Editing a minibinder against a Stomatobaculum methyltransferase

The target was methylated-DNA-[protein]-cysteine S-methyltransferase from Stomatobaculum, or possibly one domain of it, a member of a family that repairs alkylated DNA. Its binding site combined helices and loops, with charged and nonpolar side chains close together.

Target sequence: MMYIAHADSPVGALTLASADGATLSGLWIDGQKYDRALLKEETVRECETDSLAIFRETARWLKLYFSGQEPNFYPRLSFSGSEFRKEIAREMLSVPYGRTASYKQLAESLAARQGKSYVSPHATGGAVAHNPLLILIPCHRIIGADGRLTGYAGGLERKKYLLALEAGQL

Starting minibinder, 83 residues: RERLDANLPAAREILRRVARQPLSADEWVVVQVRVRAPSGRVADGALIFQRSGGRSAVQGSLDPAQATPEQLRALRELIAELQ

Backbone model:
């Protein structure tokens, strides 16, 4: 069972998902690559954004974020998936609002934290692309070492928008 | 709107309280922090409180563009205190 809610945003319609009403399991931009992947084998119940505490908190976060402010809190998250995807998500969360990091930097940071000599930048890119909590877990902040945007599940125009928003350049 | 300065006693008490919360499986509590090394260098990062092996655990990462070995040592010491 998954509860879902819908919200509008400057980057299009969003879908929020929670299994328990207390933690957020998914945030997708409608039509993105891997859109609503966690819902494919779930019973889904549609809700309004004000009907569950987690959706109200997430809507409040999104309002602040899209106003050009860094929110100073996070809604409670629920992250399921491979251990590698979890590790990469944790690394992405360390990249601050208004800053970027390369896929190589992310991989190197994880390798160092685990005491390993190597973590594949290619595998890192795959984990970044499968992020189920877009915007909140900031995969849009991960770019190529040469500064190219390379990819984004929501498309490069939306990635550019989010980066410009965070840089105060809209 | 300031990040939590993990070197301040009030901030450490907040972090200890978060660390003691019972968490469900797959639940993450994310806290944005600032970590100061003994040299005075500051790096931004995040602490993630989660369930591991049936107990609460904390992991942390620093912004790769800011992090030095000194700051990573300071982060590891902070995490050890929170366990």
């Amino acid at each position: 069972m998954m509860y879902i809610a819908h919200a509008d945003s400057p980057v299009g319609a969003l879908t929020l998902a929670s299994a328990d009403g207390a933690t957020l399991s998914g945030l997708w931009i409608d039509g993105q690559k891997y859109d609503r992947a966690l819902l494919k084998e779930e019973t889904v119940r549609e809700c309004e954004t004000d009907s569950l505490a987690i959706f109200r908190e997430t809507a409040r976060w999104l309002k602040l974020y899209f106003s050009g402010q860094e929110p100073n809190f996070y809604p409670r998250l629920s992250f399921s998936g491979s251990e590698f995807r979890k590790e990469i998500a944790r690394e992405m969360l360390s990249v601050p609002y208004g800053r970027t990091a390369s896929y190589k930097q992310l991989a190197e940071s994880l390798a160092a934290r685990q005491g390993k000599s190597y973590v594949s930048p290619h595998a890192t890119g795959g984990a970044v692309a499968h992020n189920p909590l877009l915007i909140l877990i900031p995969c849009h902040r991960i770019i190529g070492a040469d500064g190219r945007l390379t990819g984004y599940a929501g498309g490069l125009e939306r990635k550019k928008y989010l980066l410009a928003l965070e840089a105060g350049q809209l | 709107r300031e990040r939590l300065d993990a070197n301040l006693p009030a901030a450490r008490e907040i972090l200890r309280r978060v660390a003691r919360q019972p968490l469900s499986a797959d639940e993450w509590v994310v806290v944005q922090v600032r970590v100061r090394a003994p040299s005075g260098r500051v790096a931004d990062g995040a602490l993630i409180f989660q369930r591991s092996g049936g107990r609460s655990a904390v992991q942390g990462s620093l912004d790769p563009a800011q992090a030095t070995p000194e700051q990573l040592r300071a982060l590891r010491e902070l995490i050890a205190e929170l366990q």

All structures and outcomes here were computed, and none was measured. Each candidate was made from the best design so far, the incumbent, and compared with it. Edited positions belong to the binder, and the residues they touch belong to the target.

1. The first candidate changed R to I at position 3 and P to T at position 64, both in loops. The arginine had formed a salt bridge with E70, and the proline had rested against Q105. Our calculations indicated that the pair strongly disfavored complex formation. Isoleucine only grazed E70 and N72, and threonine found no lasting partner, so either loss could have mattered.

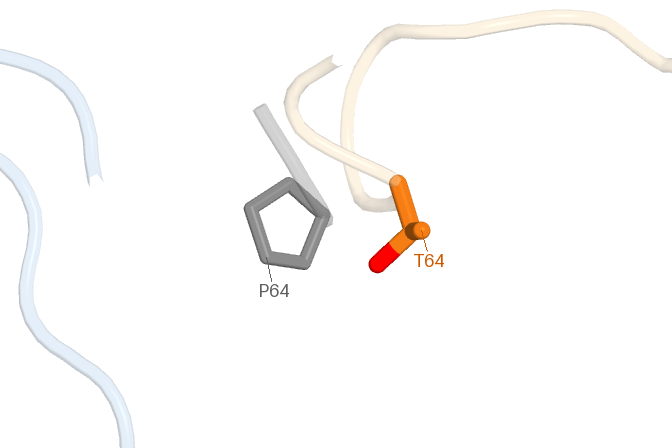
P to T at position 64, with the old binder overlaid on the new pose and no target residue near enough to draw; close-ups show old side chains gray, new ones orange and target residues blue. Dashes in these pictures mark polar contacts in a single prediction; the text goes by what most predictions agree on, which may be fewer bonds.

2. Next came W to I at position 28 and D to L at position 63. The loop tryptophan had touched F79, K86, A89, R90 and L93, while the aspartate had met P96 and paired with R99. These edits yielded a looser predicted binder. The pose shifted, isoleucine kept only F79 and a backbone hydrogen bond to L77, and leucine lost the salt bridge. The smaller side chain at 28 probably could not cover the same surface.

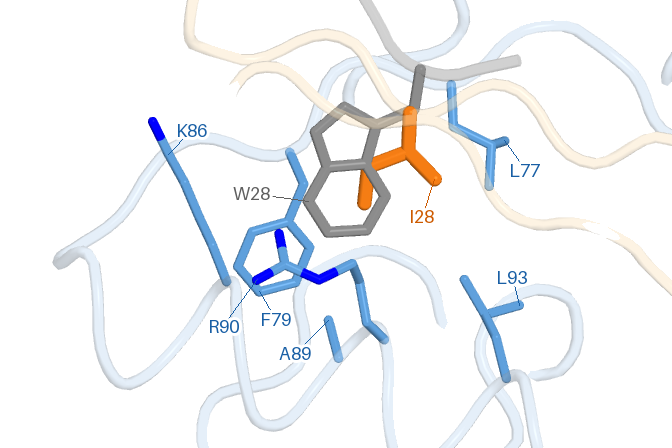
W to I at position 28, with target L77, F79, K86, A89, R90 and L93.

3. This candidate combined L to V at position 23, which had brushed R76, with V to A at position 30, which had packed against Y74 and L93 from the first strand. Modelled binding strength was far lower than the incumbent's. Position 23 lost touch, and alanine scarcely reached either partner, plausibly leaving a gap in the nonpolar packing.

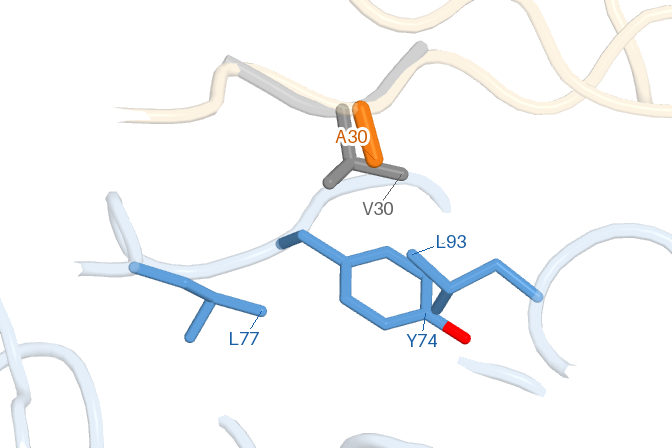
V to A at position 30, with target Y74, L77 and L93.

4. The edits were L to F at position 62, whose backbone had hydrogen-bonded to S94, and Q to T at position 66, which had grazed R99. Predicted binding deteriorated. Both contacts persisted, leaving the decline unexplained.

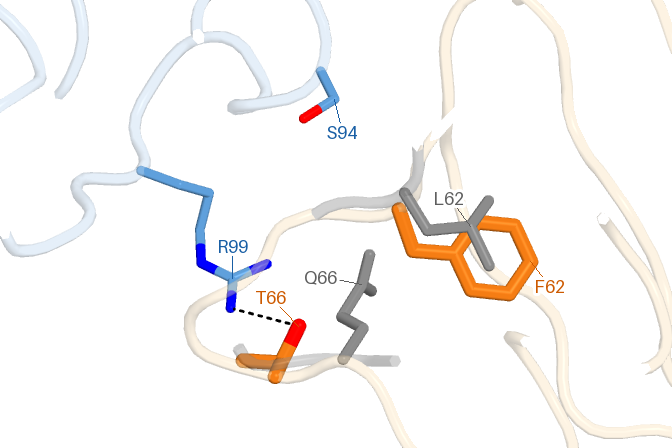
L to F at position 62 and Q to T at position 66, with target S94 and R99.

5. L to H at position 23, on the fringe of R76, accompanied D to E at position 44, which lay against P96 from the second strand. The variant showed essentially unchanged computed binding, and the incumbent stayed. Both new residues kept the old contacts. Binder D26 let go of F79 and S80, perhaps offset by packing gained elsewhere.

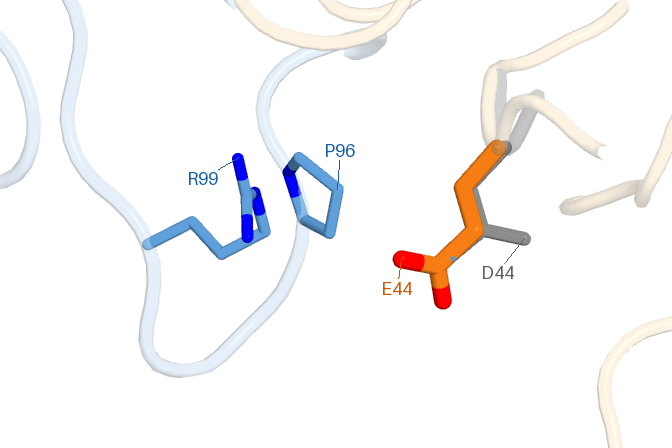
D to E at position 44, with target P96 and R99.

6. Two side chains grew by one carbon: V to L at position 30, beside Y74 and L93, and D to E at position 63, beside P96 and R99. Our calculations indicated that this heavily disfavored the complex. No reliable pose emerged. Crowding at position 30 was one possibility, but neither edit could be singled out.

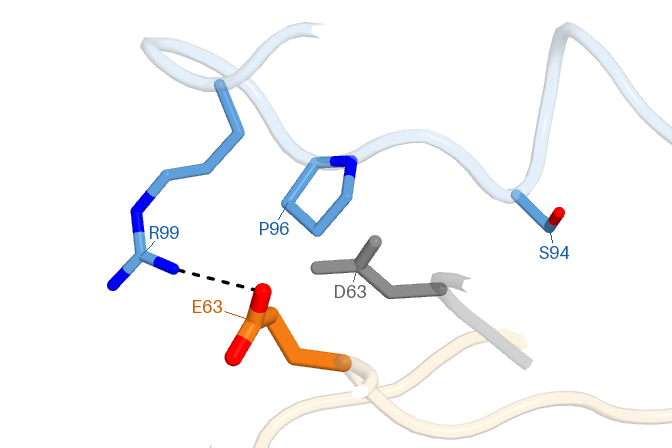
D to E at position 63, with target S94, P96 and R99.

7. Q to E at position 50 came with L to Y at position 72. The glutamine, on the second strand, had hydrogen-bonded to R90, while the leucine, on the second helix, had no steady partner. The edits yielded a tighter predicted binder, which became the incumbent. Glutamate formed a salt bridge with R90, and tyrosine's hydrogen bond reached S109. Charge pairing, the added polar contact or both may have helped.

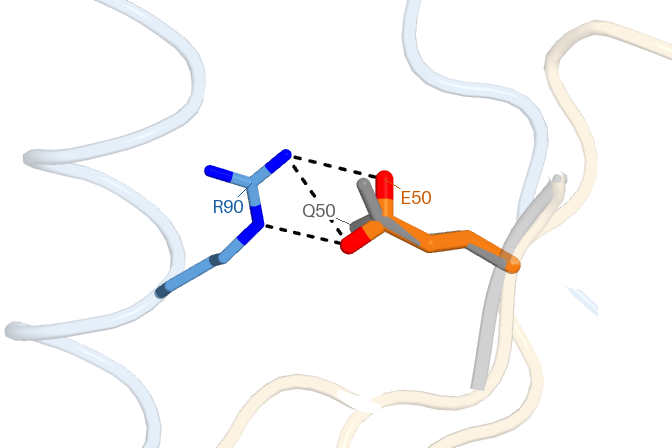
Q to E at position 50, with target R90.

8. This candidate made D to E at position 26 and V to T at position 30. The loop aspartate had contacted F79 and S80 and paired with K86, and the valine had touched Y74 and L93. Predicted binding strength fell below the incumbent's. Glutamate lost the salt bridge. Threonine kept both neighbors, but its hydroxyl may have suited their nonpolar surface poorly.

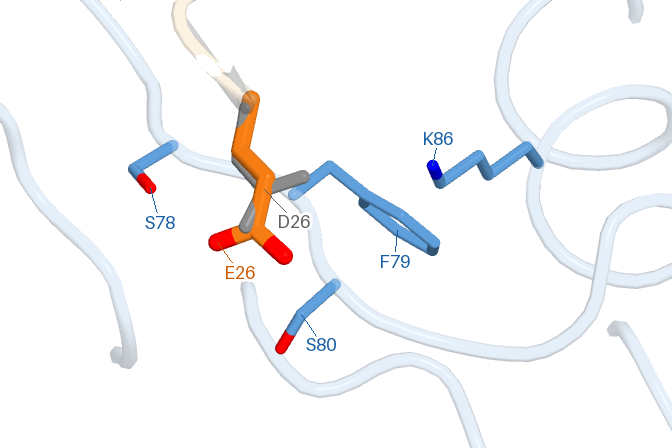
D to E at position 26, with target S78, F79, S80 and K86.

9. Q to K at position 59 joined D to Y at position 63. The glutamine had leaned on R90 from the third strand, and the aspartate had touched P96 and paired with R99. Modelled binding improved, and both edits passed into the new incumbent. Tyrosine spread across V95, P96 and R99 and hydrogen-bonded to the backbone of T100. Lysine stayed against R90 despite their like charges, so the ring's broader contact seemed the likelier benefit, though it was never tested alone.

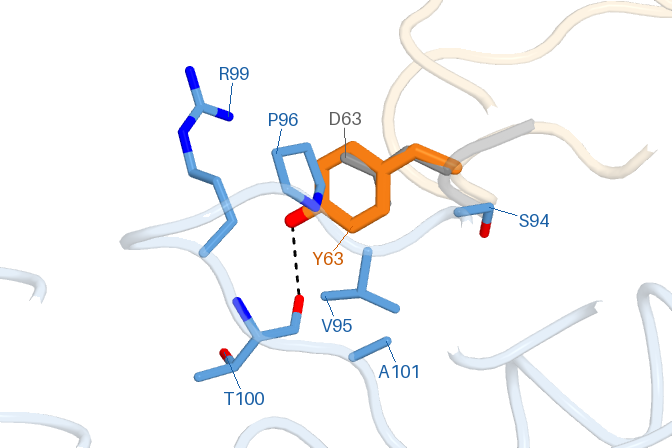
D to Y at position 63, with target S94, V95, P96, R99, T100 and A101.

10. The edits were E to R at position 27, which had touched T23 and formed a salt bridge with R76, and V to L at position 29, which had also met R76. The variant showed poorer predicted binding. Leucine kept its contact, but arginine put a positive charge beside R76, and binder Q21 lost its hydrogen bond there. Repulsion was a plausible cause.

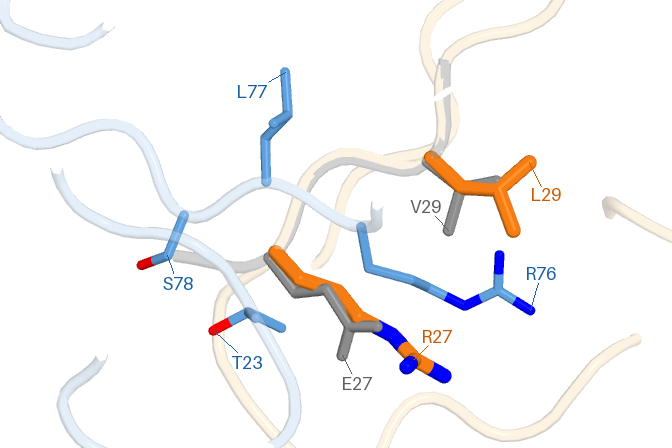
E to R at position 27 and V to L at position 29, with target T23, R76, L77 and S78.

11. Q to W at position 21 replaced a hydrogen-bond partner of R76, and W to D at position 28 replaced the ring lying among L77, F79, K86, A89, R90 and L93. Our calculations indicated that the edits sharply disfavored complex formation. The pose could not be placed with confidence. A small, charged aspartate was probably a poor substitute for so much nonpolar surface.

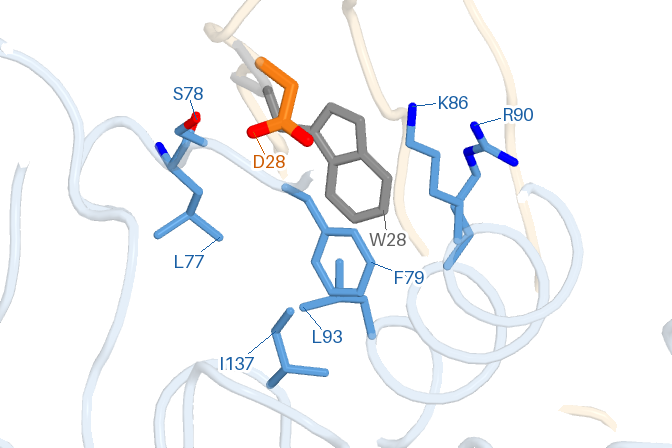
W to D at position 28, overlaid on the earlier design's pose, with target L77, S78, F79, K86, R90, L93 and I137.

12. W to D at position 28, in that same pocket, was now paired with E to V at position 27, the partner of T23 and R76. This yielded a far looser predicted binder. Again there was no dependable pose, which cast suspicion on the shared edit at 28.

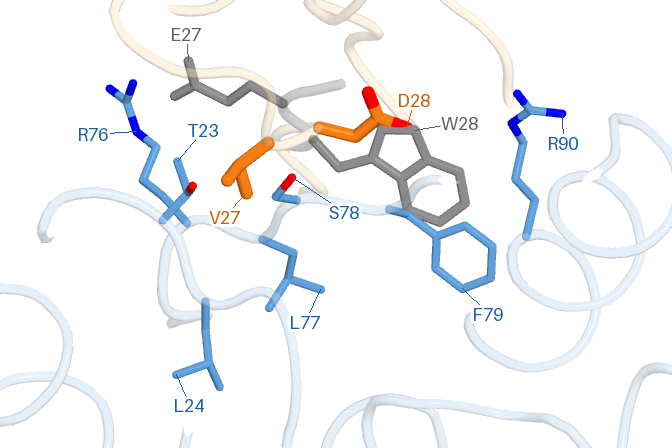
W to D at position 28 and E to V at position 27, overlaid on the earlier design's pose, with target T23, L24, R76, L77, S78, F79 and R90.

13. E to S at position 27, beside T23 and R76, came with A to Y at position 46, which had touched L93 from the second strand. Computed binding strength was much lower than the incumbent's. Serine lost the salt bridge. Tyrosine reached R90, L93 and S94, but binder G60 and S61 lost their target contacts, suggesting that its bulk displaced the neighboring strand.

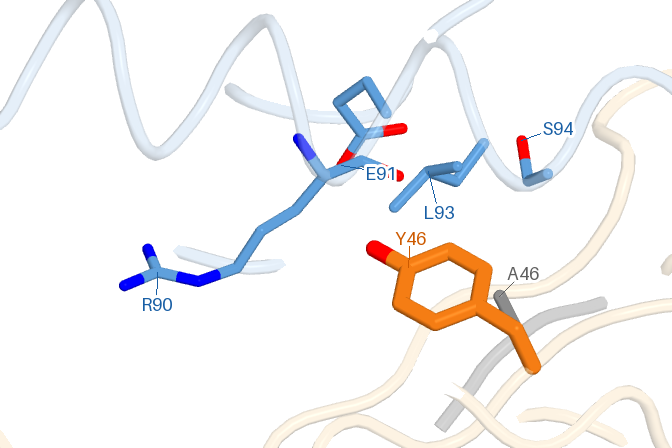
A to Y at position 46, with target R90, E91, L93 and S94.

14. This candidate combined E to K at position 27, again the partner of T23 and R76, with A to F at position 65, a loop residue grazing Q105. Predicted binding deteriorated severely. Phenylalanine settled against Q105, while lysine retained only T23. Losing the attraction to R76 probably contributed.

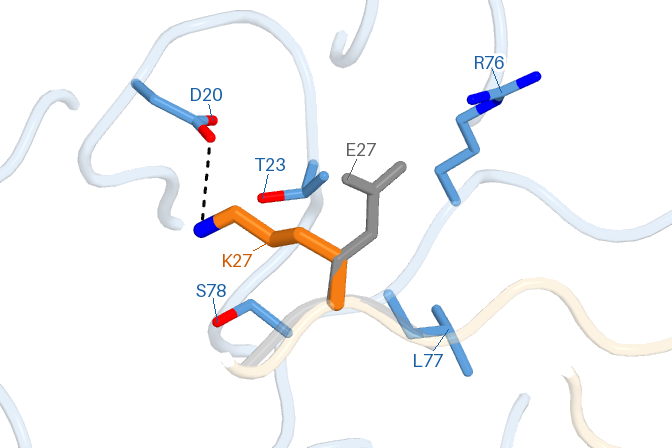
E to K at position 27, with target D20, T23, R76, L77 and S78.

15. E to V at position 27, next to T23 and R76, returned with Q to R at position 32, which had rested on Y74 from the first strand. The variant showed poorer modelled binding. Arginine added hydrogen bonds to the backbones of L93 and S94, but these apparently did not offset the missing salt bridge. Since the pose survived here, the valine alone seemed unlikely to explain candidate 12.

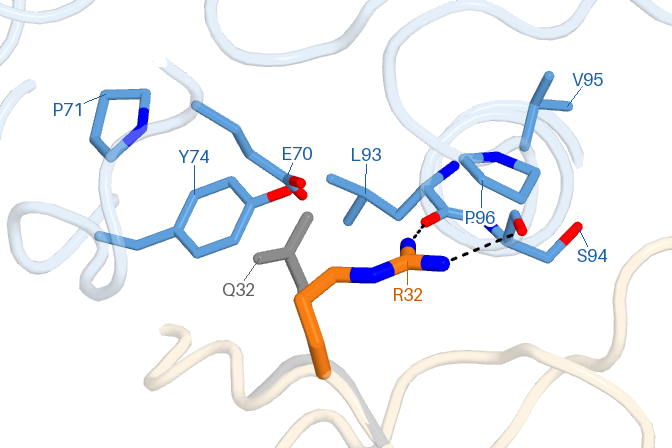
Q to R at position 32, with target E70, P71, Y74, L93, S94, V95 and P96.

16. The edits were S to H at position 61, which had touched E91 and hydrogen-bonded to the backbone of R90, and A to Q at position 65, near Q105. Our calculations indicated that they were roughly neutral toward complex formation, and the incumbent stayed. Histidine hydrogen-bonded to E91 and R113, and glutamine to Q105 and the backbone of T100. Binder L62 and Y72 lost their bonds to S94 and S109, perhaps cancelling the gains.

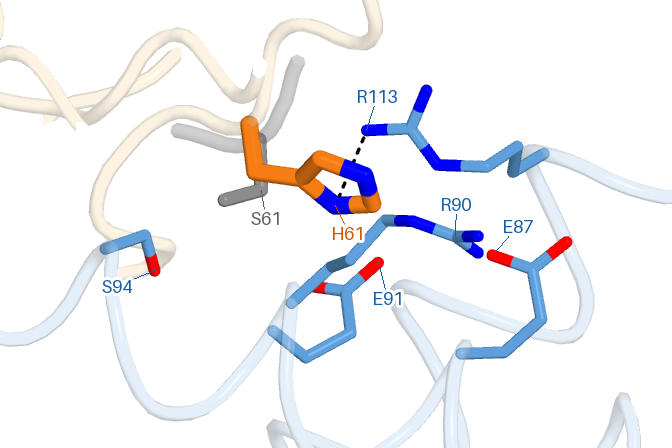
S to H at position 61, with target E87, R90, E91, S94 and R113.

The best design overall was candidate 9, carrying E50, K59, Y63 and Y72. It had a confidently modelled interface and was predicted to bind far better than the start.

Final sequence: RERLDANLPAAREILRRVARQPLSADEWVVVQVRVRAPSGRVADGALIFERSGGRSAVKGSLYPAQATPEQYRALRELIAELQ

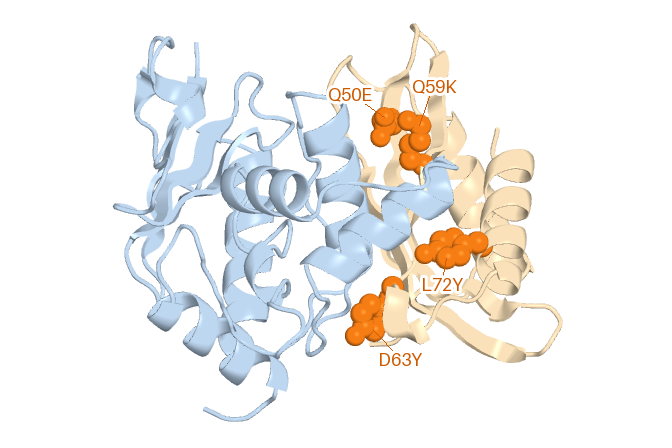
The final complex, with the target pale blue, the binder pale orange and side chains that differ from the start as orange spheres.

Because edits came in pairs, the lessons for single positions remain inferences. The predictions favored a large aromatic at binder position 28, against target F79 and L93, and a compact, nonpolar valine at 30, against Y74 and L93. They favored acids at binder positions 27 and 50, facing target R76 and R90, and keeping arginine at 3 opposite E70. Tyrosines suited binder position 63, over target V95, P96 and R99, and position 72, within reach of S109.

The predictions argued against shrinking position 28, changing the size or polarity of position 30, removing the negative charge at 27 and adding bulk at 46. Extra hydrogen bonds brought no predicted gain when they came at the expense of the salt bridge to target R76.